# Replacing residues in a minibinder against 2-C-methyl-D-erythritol 2,4-cyclodiphosphate synthase

The target is 2-C-methyl-D-erythritol 2,4-cyclodiphosphate synthase from a Chlamydiota bacterium.

Target sequence: MPMEDKQNEYVYITGFGEDSHQFKNDTSGCIIAGHPFLDTPSFDADSDGDVAYHALCQAITSVTHVPILGKVAIELCKEKGVKDSRVFVAEALKTLKNMKIVHCVVSLTAQKPRLQPQEVRMRQNIAKTLQIDIEQVGMVFTTGNSMCFASQGKGVTCRAVVTFLKKL

Starting binder sequence: MEYDPGKTQRLKDAIMEYSEEQGHLEELVAEFYPSLLKQYETDPDAAKKRIEFFGKHVDAKLGQRLLKVLQ

The predicted pose of the binder on its target:
């Protein structure tokens, strides 16, 4: 029995990521956590600019040490015309070794668009993309009281905390 | 692109005709179309880009119909 107990040791580890995108000076729309917001400017980004999926990629990188945003994402955009940030998350998930995502929290700071009415849809999108249950996805929304550019309507900032269960 | 007042009504008609064909007005369409029609009156090129975004991410068939109105 003691040898089998050692083979089943697990630890929880925490990843953290963040990303921000400025709005362009237009009204063409943006994507946040997989949800289209139709009455907003677009993001100034090479991809769809989905700050939530970008922050999640960075949270995964923080524990895998395999960068996805940057060169990998740029090559996908340039070579294959990939703009969908879900593809970047899928690439990040492939780098997980002996670990799985068990929970995440996505915190969004924005003056616009209004995020809270779309919470359930955004949680569903994140859960589907991360291949976890919606109950494993939490979201926090704040305007930041005009204390930063995102809270002044100039863009959106996202911070993500991801909990992994890693097998030793 | 120049503003054409007749196209404002044709955009609205296309949305309503499409919704009739579907048997309901989708929530995202209901949120979208009033500001789209207003924006077409002040900036037709911006309205076209919003229709392109809508067609790509929400409803390709309705998006194509709206773009045809603007041709």
């Amino acid at each position: 029995m003691p040898m089998e107990d050692k083979q089943n040791e697990y630890v929880y580890i925490t990843g953290f990521g963040e990303d921000s995108h400025q709005f362009k000076n237009d009204t063409s729309g943006c994507i946040i956590a997989g949800h289209p917001f139709l009455d907003t400017p677009s993001f100034d980004a090479d991809s769809d600019g989905d700050v939530a999926y970008h922050a999640l990629c960075q949270a995964i990188t923080s524990v895998t040490h395999v960068p996805i945003l940057g060169k990998v994402a740029i090559e996908l955009c340039k070579e294959k015309g990939v703009k969908d940030s879900r593809v970047f998350v899928a690439e990040a998930l492939k780098t997980l070794k002996n670990m799985k995502i068990v929970h995440c929290v996505v915190s969004l700071t924005a003056q616009k668009p209004r995020l809270q009415p779309q919470e359930v849809r955004m949680r569903q999108n994140i859960a589907k993309t991360l291949q976890i249950d919606i109950e494993q996805v939490g979201m926090v929304f704040t305007t930041g009281n005009s204390m930063c550019f995102a809270s002044q309507g100039k863009g959106v900032t996202c911070r993500a905390v991801v909990t992994f269960l890693k097998k030793l | 692109m120049e503003y054409d007042p007749g196209k404002t009504q044709r955009l609205k008609d296309a949305i309503m005709e499409y919704s009739e064909e579907q048997g309901h007005l989708e929530e995202l369409v209901a949120e979208f179309y009033p500001s789209l029609l207003k924006q077409y009156e002040t900036d037709p090129d911006a309205a076209k880009k919003r229709i392109e975004f809508f067609g790509k991410h929400v409803d390709a068939k309705l998006g194509q119909r709206l773009l045809k109105v603007l041709q």

Every structure and every change in binding described here is a computed prediction, not a measurement.

## Round 1: Leu28 to Gln

How does predicted affinity change when Leu28, in the binder's second helix, becomes Gln?

Prediction: Predicted affinity rises, and this variant becomes the running best.

Leucine rests against target Leu38. Glutamine keeps that contact and adds a hydrogen bond to the backbone of target Pro36, which a hydrocarbon side chain cannot make. Binder His57 also settles against Pro36. These gains seem to outweigh two losses: the salt bridge from binder Glu27 to target Arg121 and the hydrogen bond from binder Ser35 to target Asp39.

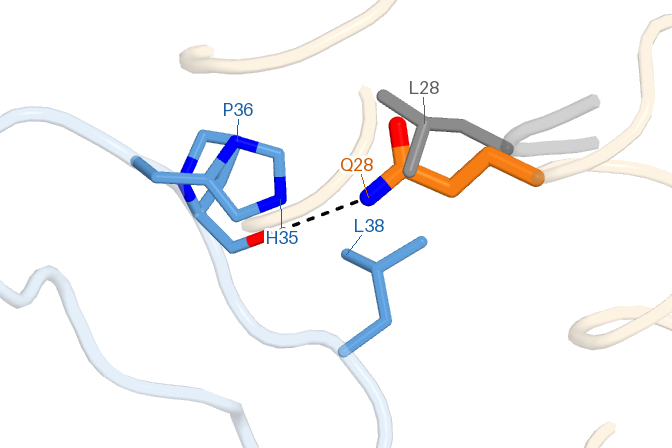
Leu28 to Gln, with the old side chain in gray, the new one in orange, and target His35, Pro36 and Leu38 in blue. Throughout, dashed lines are the polar contacts of just the one model drawn; the discussion ignores those that don't recur across predictions.

## Round 2: Glu26 to Asp

What is Glu26 to Asp, in a binder loop, likely to do to binding?

Prediction: Likely nothing, and the running best stays as it is.

Neither side chain makes a lasting contact with the target here. The replacement shortens the side chain but keeps its negative charge, so there is probably little to disturb.

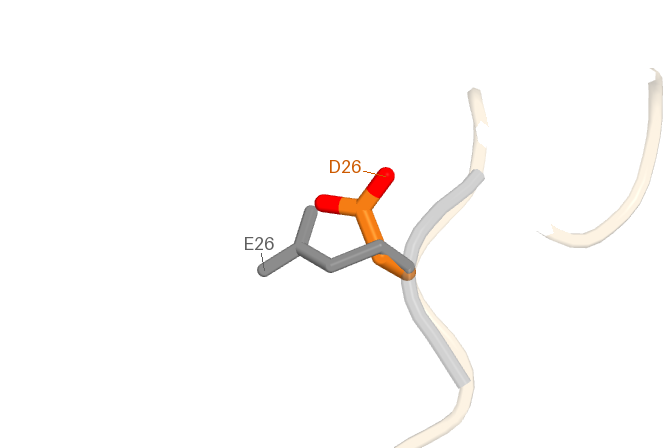
Glu26 to Asp, with no target residue near enough to draw.

## Round 3: Ala46 to Pro, Lys49 to Glu, Phe53 to Arg

With Ala46 to Pro, Lys49 to Glu and Phe53 to Arg in its third helix, does the binder match, exceed or fall short of the running best?

Prediction: Its modelled binding falls far short.

The variant cannot be placed reliably on the target, so only the old contacts offer clues. Binder Ala46 and Lys49 merely graze target Thr27 and Ser28, respectively, whereas Phe53 lies against target Ser28, Gly29, Cys30, Ile31, Pro36 and Leu38. Arginine probably suits that largely nonpolar patch poorly, and proline may distort the helix, but the effects cannot be separated.

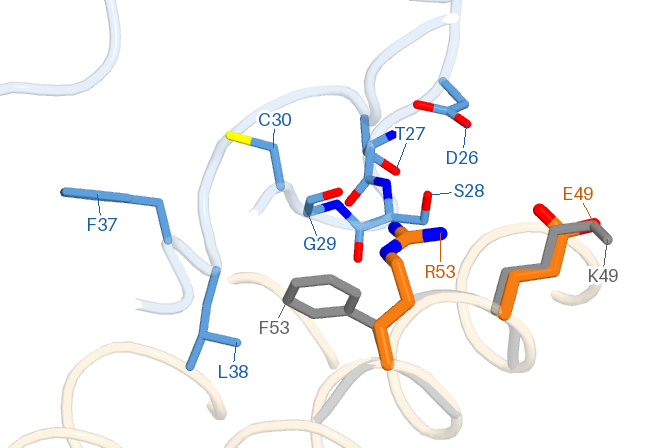
Phe53 to Arg and Lys49 to Glu, overlaid on the earlier design's pose, near target residues including Ser28, Cys30 and Leu38.

## Round 4: Phe53 to Trp, Phe54 to Thr, Val58 to Asn

Do Phe53 to Trp, Phe54 to Thr and Val58 to Asn, all in the binder's third helix, raise, lower or preserve binding?

Prediction: They lower predicted binding sharply.

In the running best, all three positions touch target Leu38, and Phe53 and Val58 also meet target Pro36. No dependable bound arrangement emerges for the variant. Tryptophan may be too bulky, while threonine and asparagine bring polar groups to a greasy surface, and any of these could contribute.

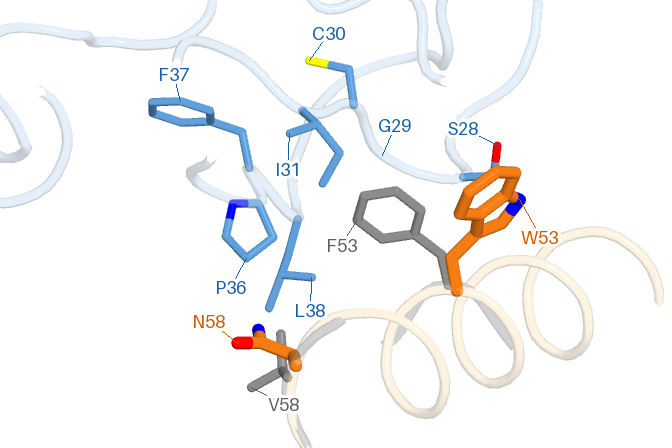
Phe53 to Trp and Val58 to Asn, superimposed on the earlier design's pose, beside target residues including Ile31, Pro36 and Leu38.

## Round 5: Phe32 to His, Arg50 to His, Phe53 to Tyr

What happens to predicted affinity when the binder takes Phe32 to His, Arg50 to His and Phe53 to Tyr?

Prediction: Predicted affinity falls steeply.

Before the change, Phe32 in the second helix leans on target Leu38, while Arg50 in the third touches target Thr27 and Ser28 and hydrogen-bonds to the Thr27 backbone. Afterward, the binder's placement is uncertain. More polar rings at positions 32 and 53 may spoil the nonpolar packing, though losing arginine's reach could also matter.

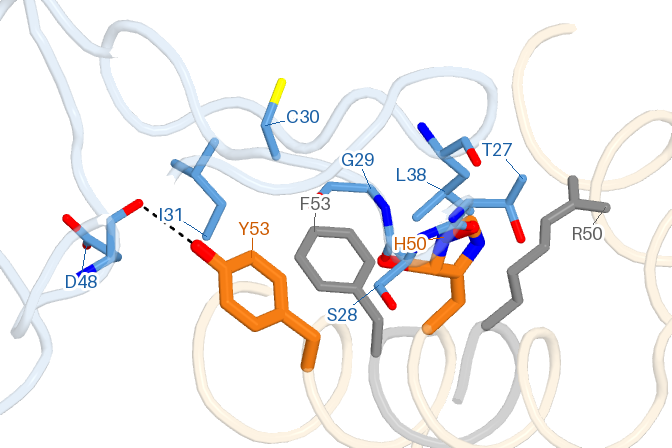
Phe53 to Tyr and Arg50 to His, with target residues including Thr27, Ser28, Ile31 and Leu38.

## Round 6: Glu26 to Asp, Gln39 to Arg, Arg50 to Gln

What are the binder replacements Glu26 to Asp, Gln39 to Arg and Arg50 to Gln likely to do to binding?

Prediction: Likely enhance it, and all three pass into the running best.

In the second helix, binder Gln39 hydrogen-bonds to target Thr27; arginine instead lies against Thr27 and forms a salt bridge with target Asp39. Binder Gln50 keeps its predecessor's contacts with Thr27, lets go of target Ser28, and adds hydrogen bonds to target Thr27 and Asp39. Elsewhere, binder Glu27 regains target Arg121, and binder Val58 leaves target Leu38.

Binder Asp26 still has no stable partner and is neutral alone in round 2. The gain therefore plausibly comes from the other replacements complementing this polar, acidic spot, although neither is tested separately.

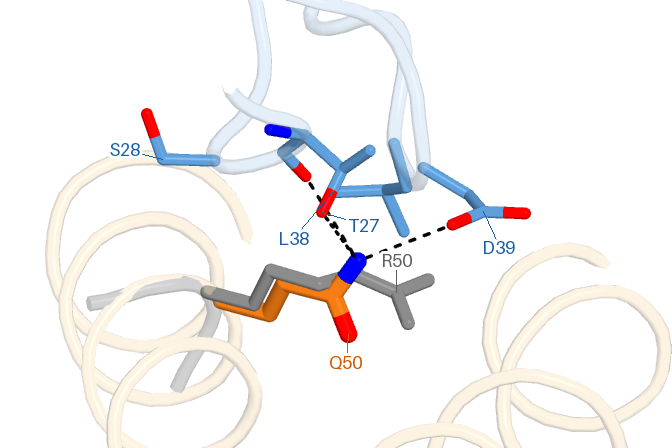
Arg50 to Gln, with target Thr27, Ser28, Leu38 and Asp39.

## Round 7: Glu31 to Asp

Does the binder with Glu31 to Asp retain, exceed or fall short of the binding of the running best?

Prediction: It is expected to retain it, and the replacement is not kept.

At this stage, neither acid at this second-helix position holds a steady contact with the target, which is consistent with the unchanged result.

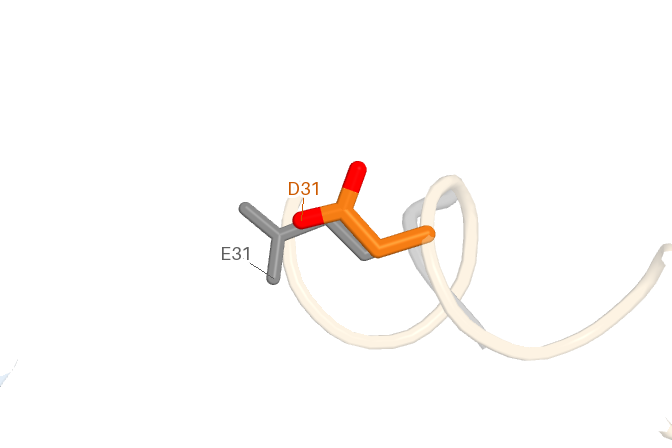
Glu31 to Asp, with no target residue within drawing range.

## Round 8: Glu17 to Asp

Does Glu17 to Asp, in the binder's first helix, raise, lower or preserve binding?

Prediction: It preserves computed binding, and the running best keeps Glu17.

Neither residue engages the target consistently. Aspartate generally favors a helix less than glutamate does, but no such cost shows here.

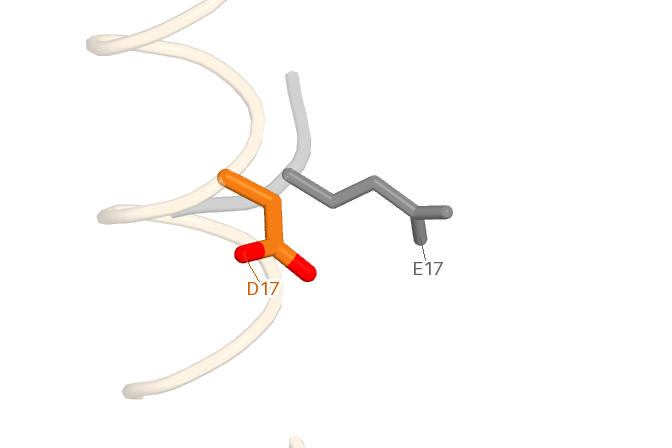
Glu17 to Asp, with no target residue close enough to appear.

## Round 9: Gln28 to Tyr

How does predicted affinity respond to Gln28 to Tyr in the binder's second helix?

Prediction: Predicted affinity drops a long way.

Like glutamine, tyrosine touches target Leu38 and hydrogen-bonds to the backbone of target Pro36. It also bonds to the Leu38 backbone and reaches target His35, Gln118 and Arg121, while binder Gln50 loses a hydrogen bond to target Thr27. These contacts do not explain so large a drop. The ring may be awkward to accommodate, and touching more of the target is no guarantee of a better design.

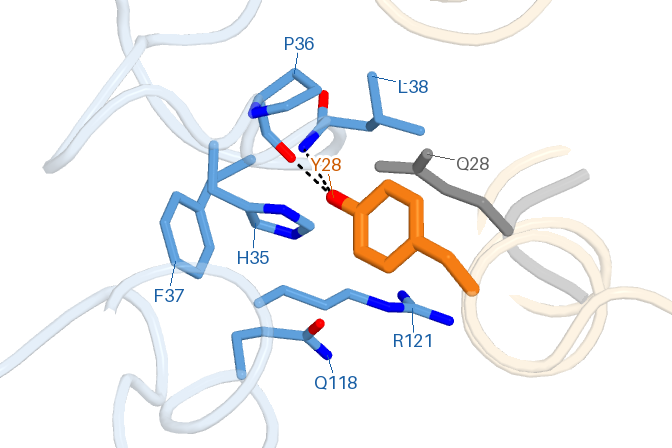
Gln28 to Tyr, among target His35, Pro36, Phe37, Leu38, Gln118 and Arg121.

## Round 10: Arg65 to Lys

What is Arg65 to Lys, in the binder's fourth helix, likely to do to binding?

Prediction: Likely nothing, so Arg65 stays.

One long, positively charged side chain replaces another, and neither has a persistent partner on the target.

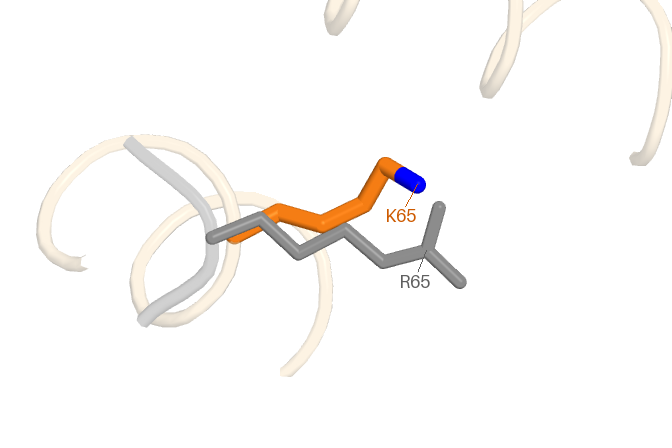
Arg65 to Lys, with the target too distant to draw.

## Round 11: Tyr33 to Phe

With Tyr33 to Phe in its second helix, does the binder match, exceed or fall short of the running best?

Prediction: It far exceeds it in predicted binding and becomes the running best.

Only a hydroxyl group is removed, and neither ring is in steady contact with the target. The differences appear elsewhere: binder Gln28 gains a hydrogen bond to the backbone of target Leu38, binder Ser35 recovers its bond to target Asp39, and binder Asp26 takes over from Glu27 in the salt bridge with target Arg121. Phenylalanine may improve the binder's own packing and so position its neighbors better, though that is an inference.

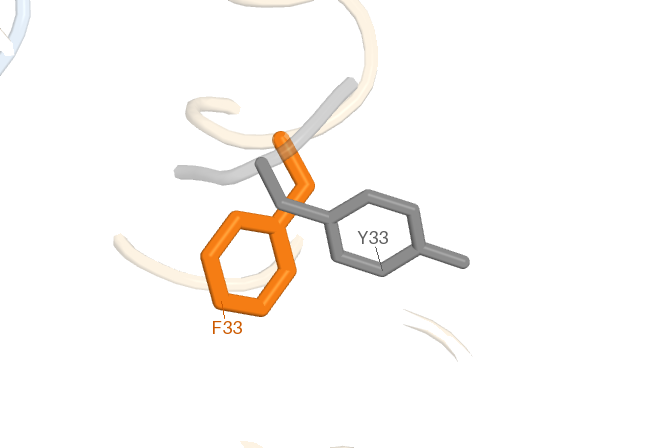
Tyr33 to Phe, with no target residue near enough to show.

## Round 12: Phe53 to Glu

Does Phe53 to Glu, in the binder's third helix, raise, lower or preserve binding?

Prediction: It lowers modelled binding severely.

The ring that covers target Ser28 through Ile31, Pro36 and Leu38 is gone, and no trustworthy complex is predicted. Because this replacement comes alone, the loss can be assigned to position 53. Glutamate offers less nonpolar surface, and burying its charge there is probably costly.

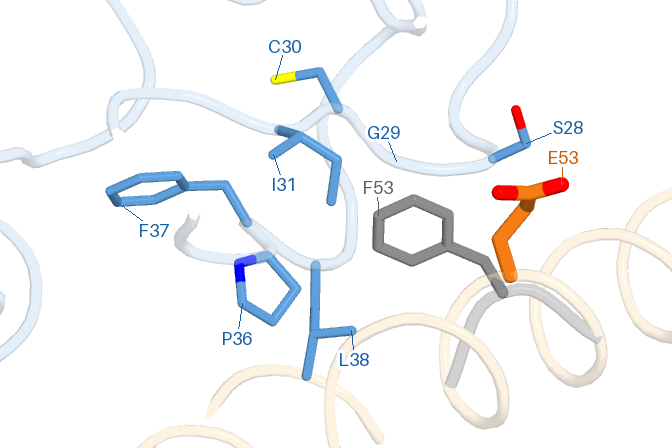
Phe53 to Glu, placed on the earlier design's pose, with target Ser28 through Ile31 and Pro36 through Leu38.

## Round 13: Ser35 to Asn

What change in predicted affinity follows from Ser35 to Asn in the binder's second helix?

Prediction: Predicted affinity holds steady, and the running best keeps serine.

Both side chains hydrogen-bond to target Asp39, which suggests that either small polar donor can serve. Binder Arg39 stops resting on target Thr27, at no evident cost.

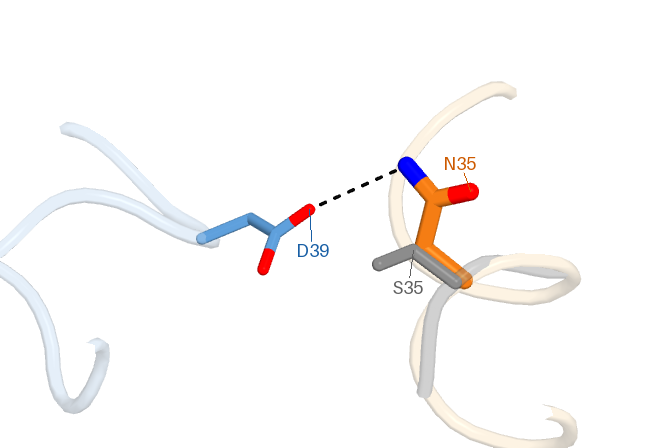
Ser35 to Asn, beside target Asp39.

## Round 14: Glu27 to Gln, Gln50 to Leu, Phe53 to His

What are Glu27 to Gln, Gln50 to Leu and Phe53 to His in the binder likely to do to binding?

Prediction: Likely diminish it greatly.

In the running best, Glu27 pairs with target Arg114, Gln50 hydrogen-bonds to target Thr27 and Asp39, and Phe53 covers the nonpolar patch. The variant's position on the target is unresolved. It gives up a charge, an amide at position 50 and a hydrophobic ring at once, so no single replacement can be blamed.

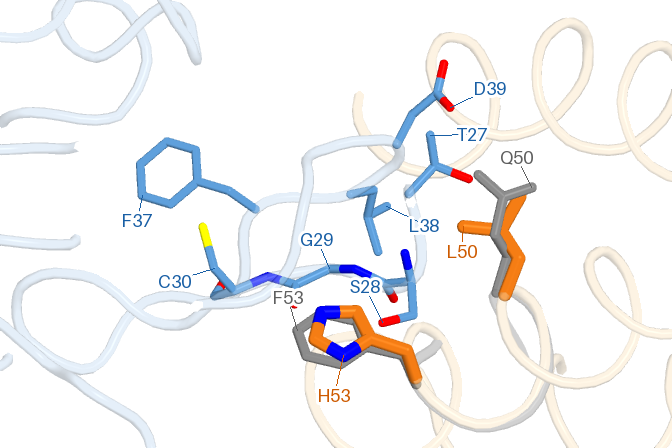
Phe53 to His and Gln50 to Leu, overlaid on the earlier design's pose, with target residues including Thr27, Cys30, Leu38 and Asp39.

## Round 15: Glu31 to Leu, Gln50 to Ser, His57 to Glu

Does the binder carrying Glu31 to Leu, Gln50 to Ser and His57 to Glu retain, exceed or fall short of the binding of the running best?

Prediction: It is expected to fall short by a wide margin.

By now binder Glu31 forms a salt bridge with target Arg114, which leucine cannot do. Serine may be too short to span target Thr27 and Asp39, and glutamate puts a charge where His57, in the third helix, meets target Ile31 and Pro36. With no reliable model of the variant bound, each remains only a possible cause.

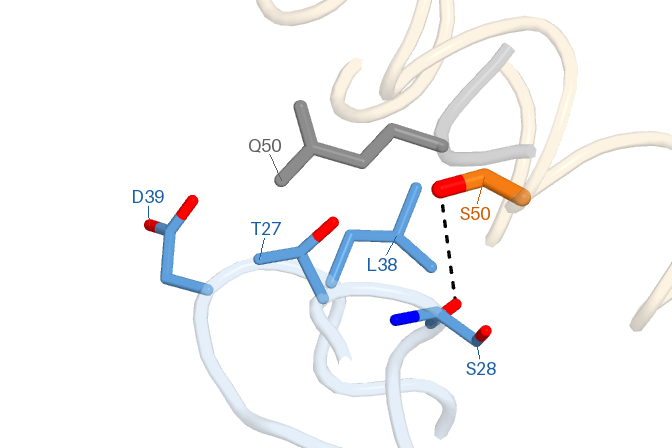
Gln50 to Ser, near target Thr27, Ser28, Leu38 and Asp39.

## Round 16: Glu31 to Trp, Lys49 to Ala, Gln50 to Ser

Do the binder replacements Glu31 to Trp, Lys49 to Ala and Gln50 to Ser raise, lower or preserve binding?

Prediction: They lower predicted binding drastically.

Again the bound arrangement is uncertain. Lys49 only brushes target Ser28, so the likelier causes are those shared with round 15: losing the acid that pairs with target Arg114 and shortening the link to target Thr27 and Asp39. Neither round separates them.

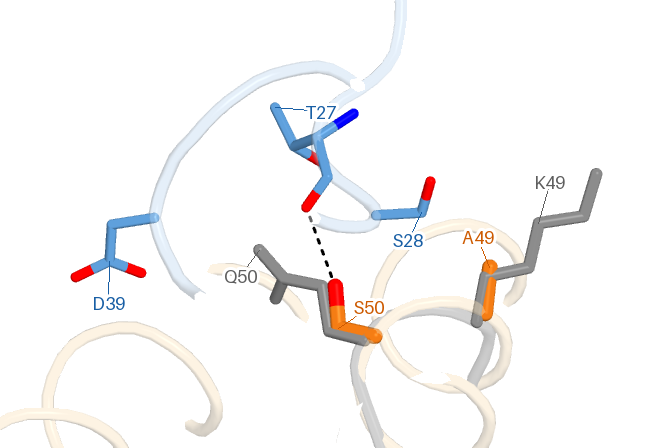
Gln50 to Ser and Lys49 to Ala, with target Thr27, Ser28 and Asp39.

## What this target wants from a binder

The overall best is the round 11 design, which carries Glu26 to Asp, Leu28 to Gln, Tyr33 to Phe, Gln39 to Arg and Arg50 to Gln. It is predicted to bind far better than the starting design, and its interface is modelled with confidence.

Final binder sequence: MEYDPGKTQRLKDAIMEYSEEQGHLDEQVAEFFPSLLKRYETDPDAAKKQIEFFGKHVDAKLGQRLLKVLQ

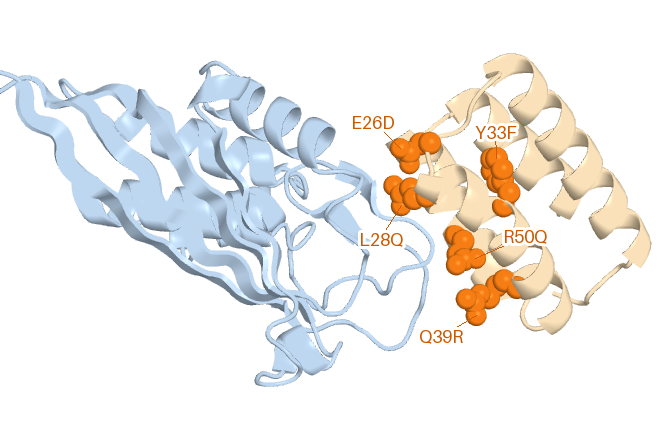
The whole final complex, with the target in pale blue, the binder in pale orange and the side chains that differ from the start as orange spheres.

The predictions favor a nonpolar center, with binder Phe53 supported by Phe32, Phe54, His57 and Val58 over target Ile31, Pro36 and Leu38. Beside it, they prefer glutamine to leucine or tyrosine at binder position 28, where it bonds to target His35 and the backbone of Pro36 and Leu38. Phenylalanine beats tyrosine at binder position 33, apparently indirectly.

Around that center, they favor complementary polar groups. Binder Gln50 and Arg39 face target Thr27 and Asp39, with serine or asparagine at binder position 35 also bonding to Asp39. Binder Asp26 pairs with target Arg121, and binder Glu27 and Glu31 with target Arg114, though the separate worth of these salt bridges is untested.

The clearest things to avoid in the binder are glutamate at position 53 and tyrosine at position 28. Every variant that replaces Phe53, even with another aromatic residue, or that replaces Gln50 is predicted to bind far worse, though most carry other replacements too. Conservative swaps that keep the charge at positions lacking target contacts leave predicted binding about where it is.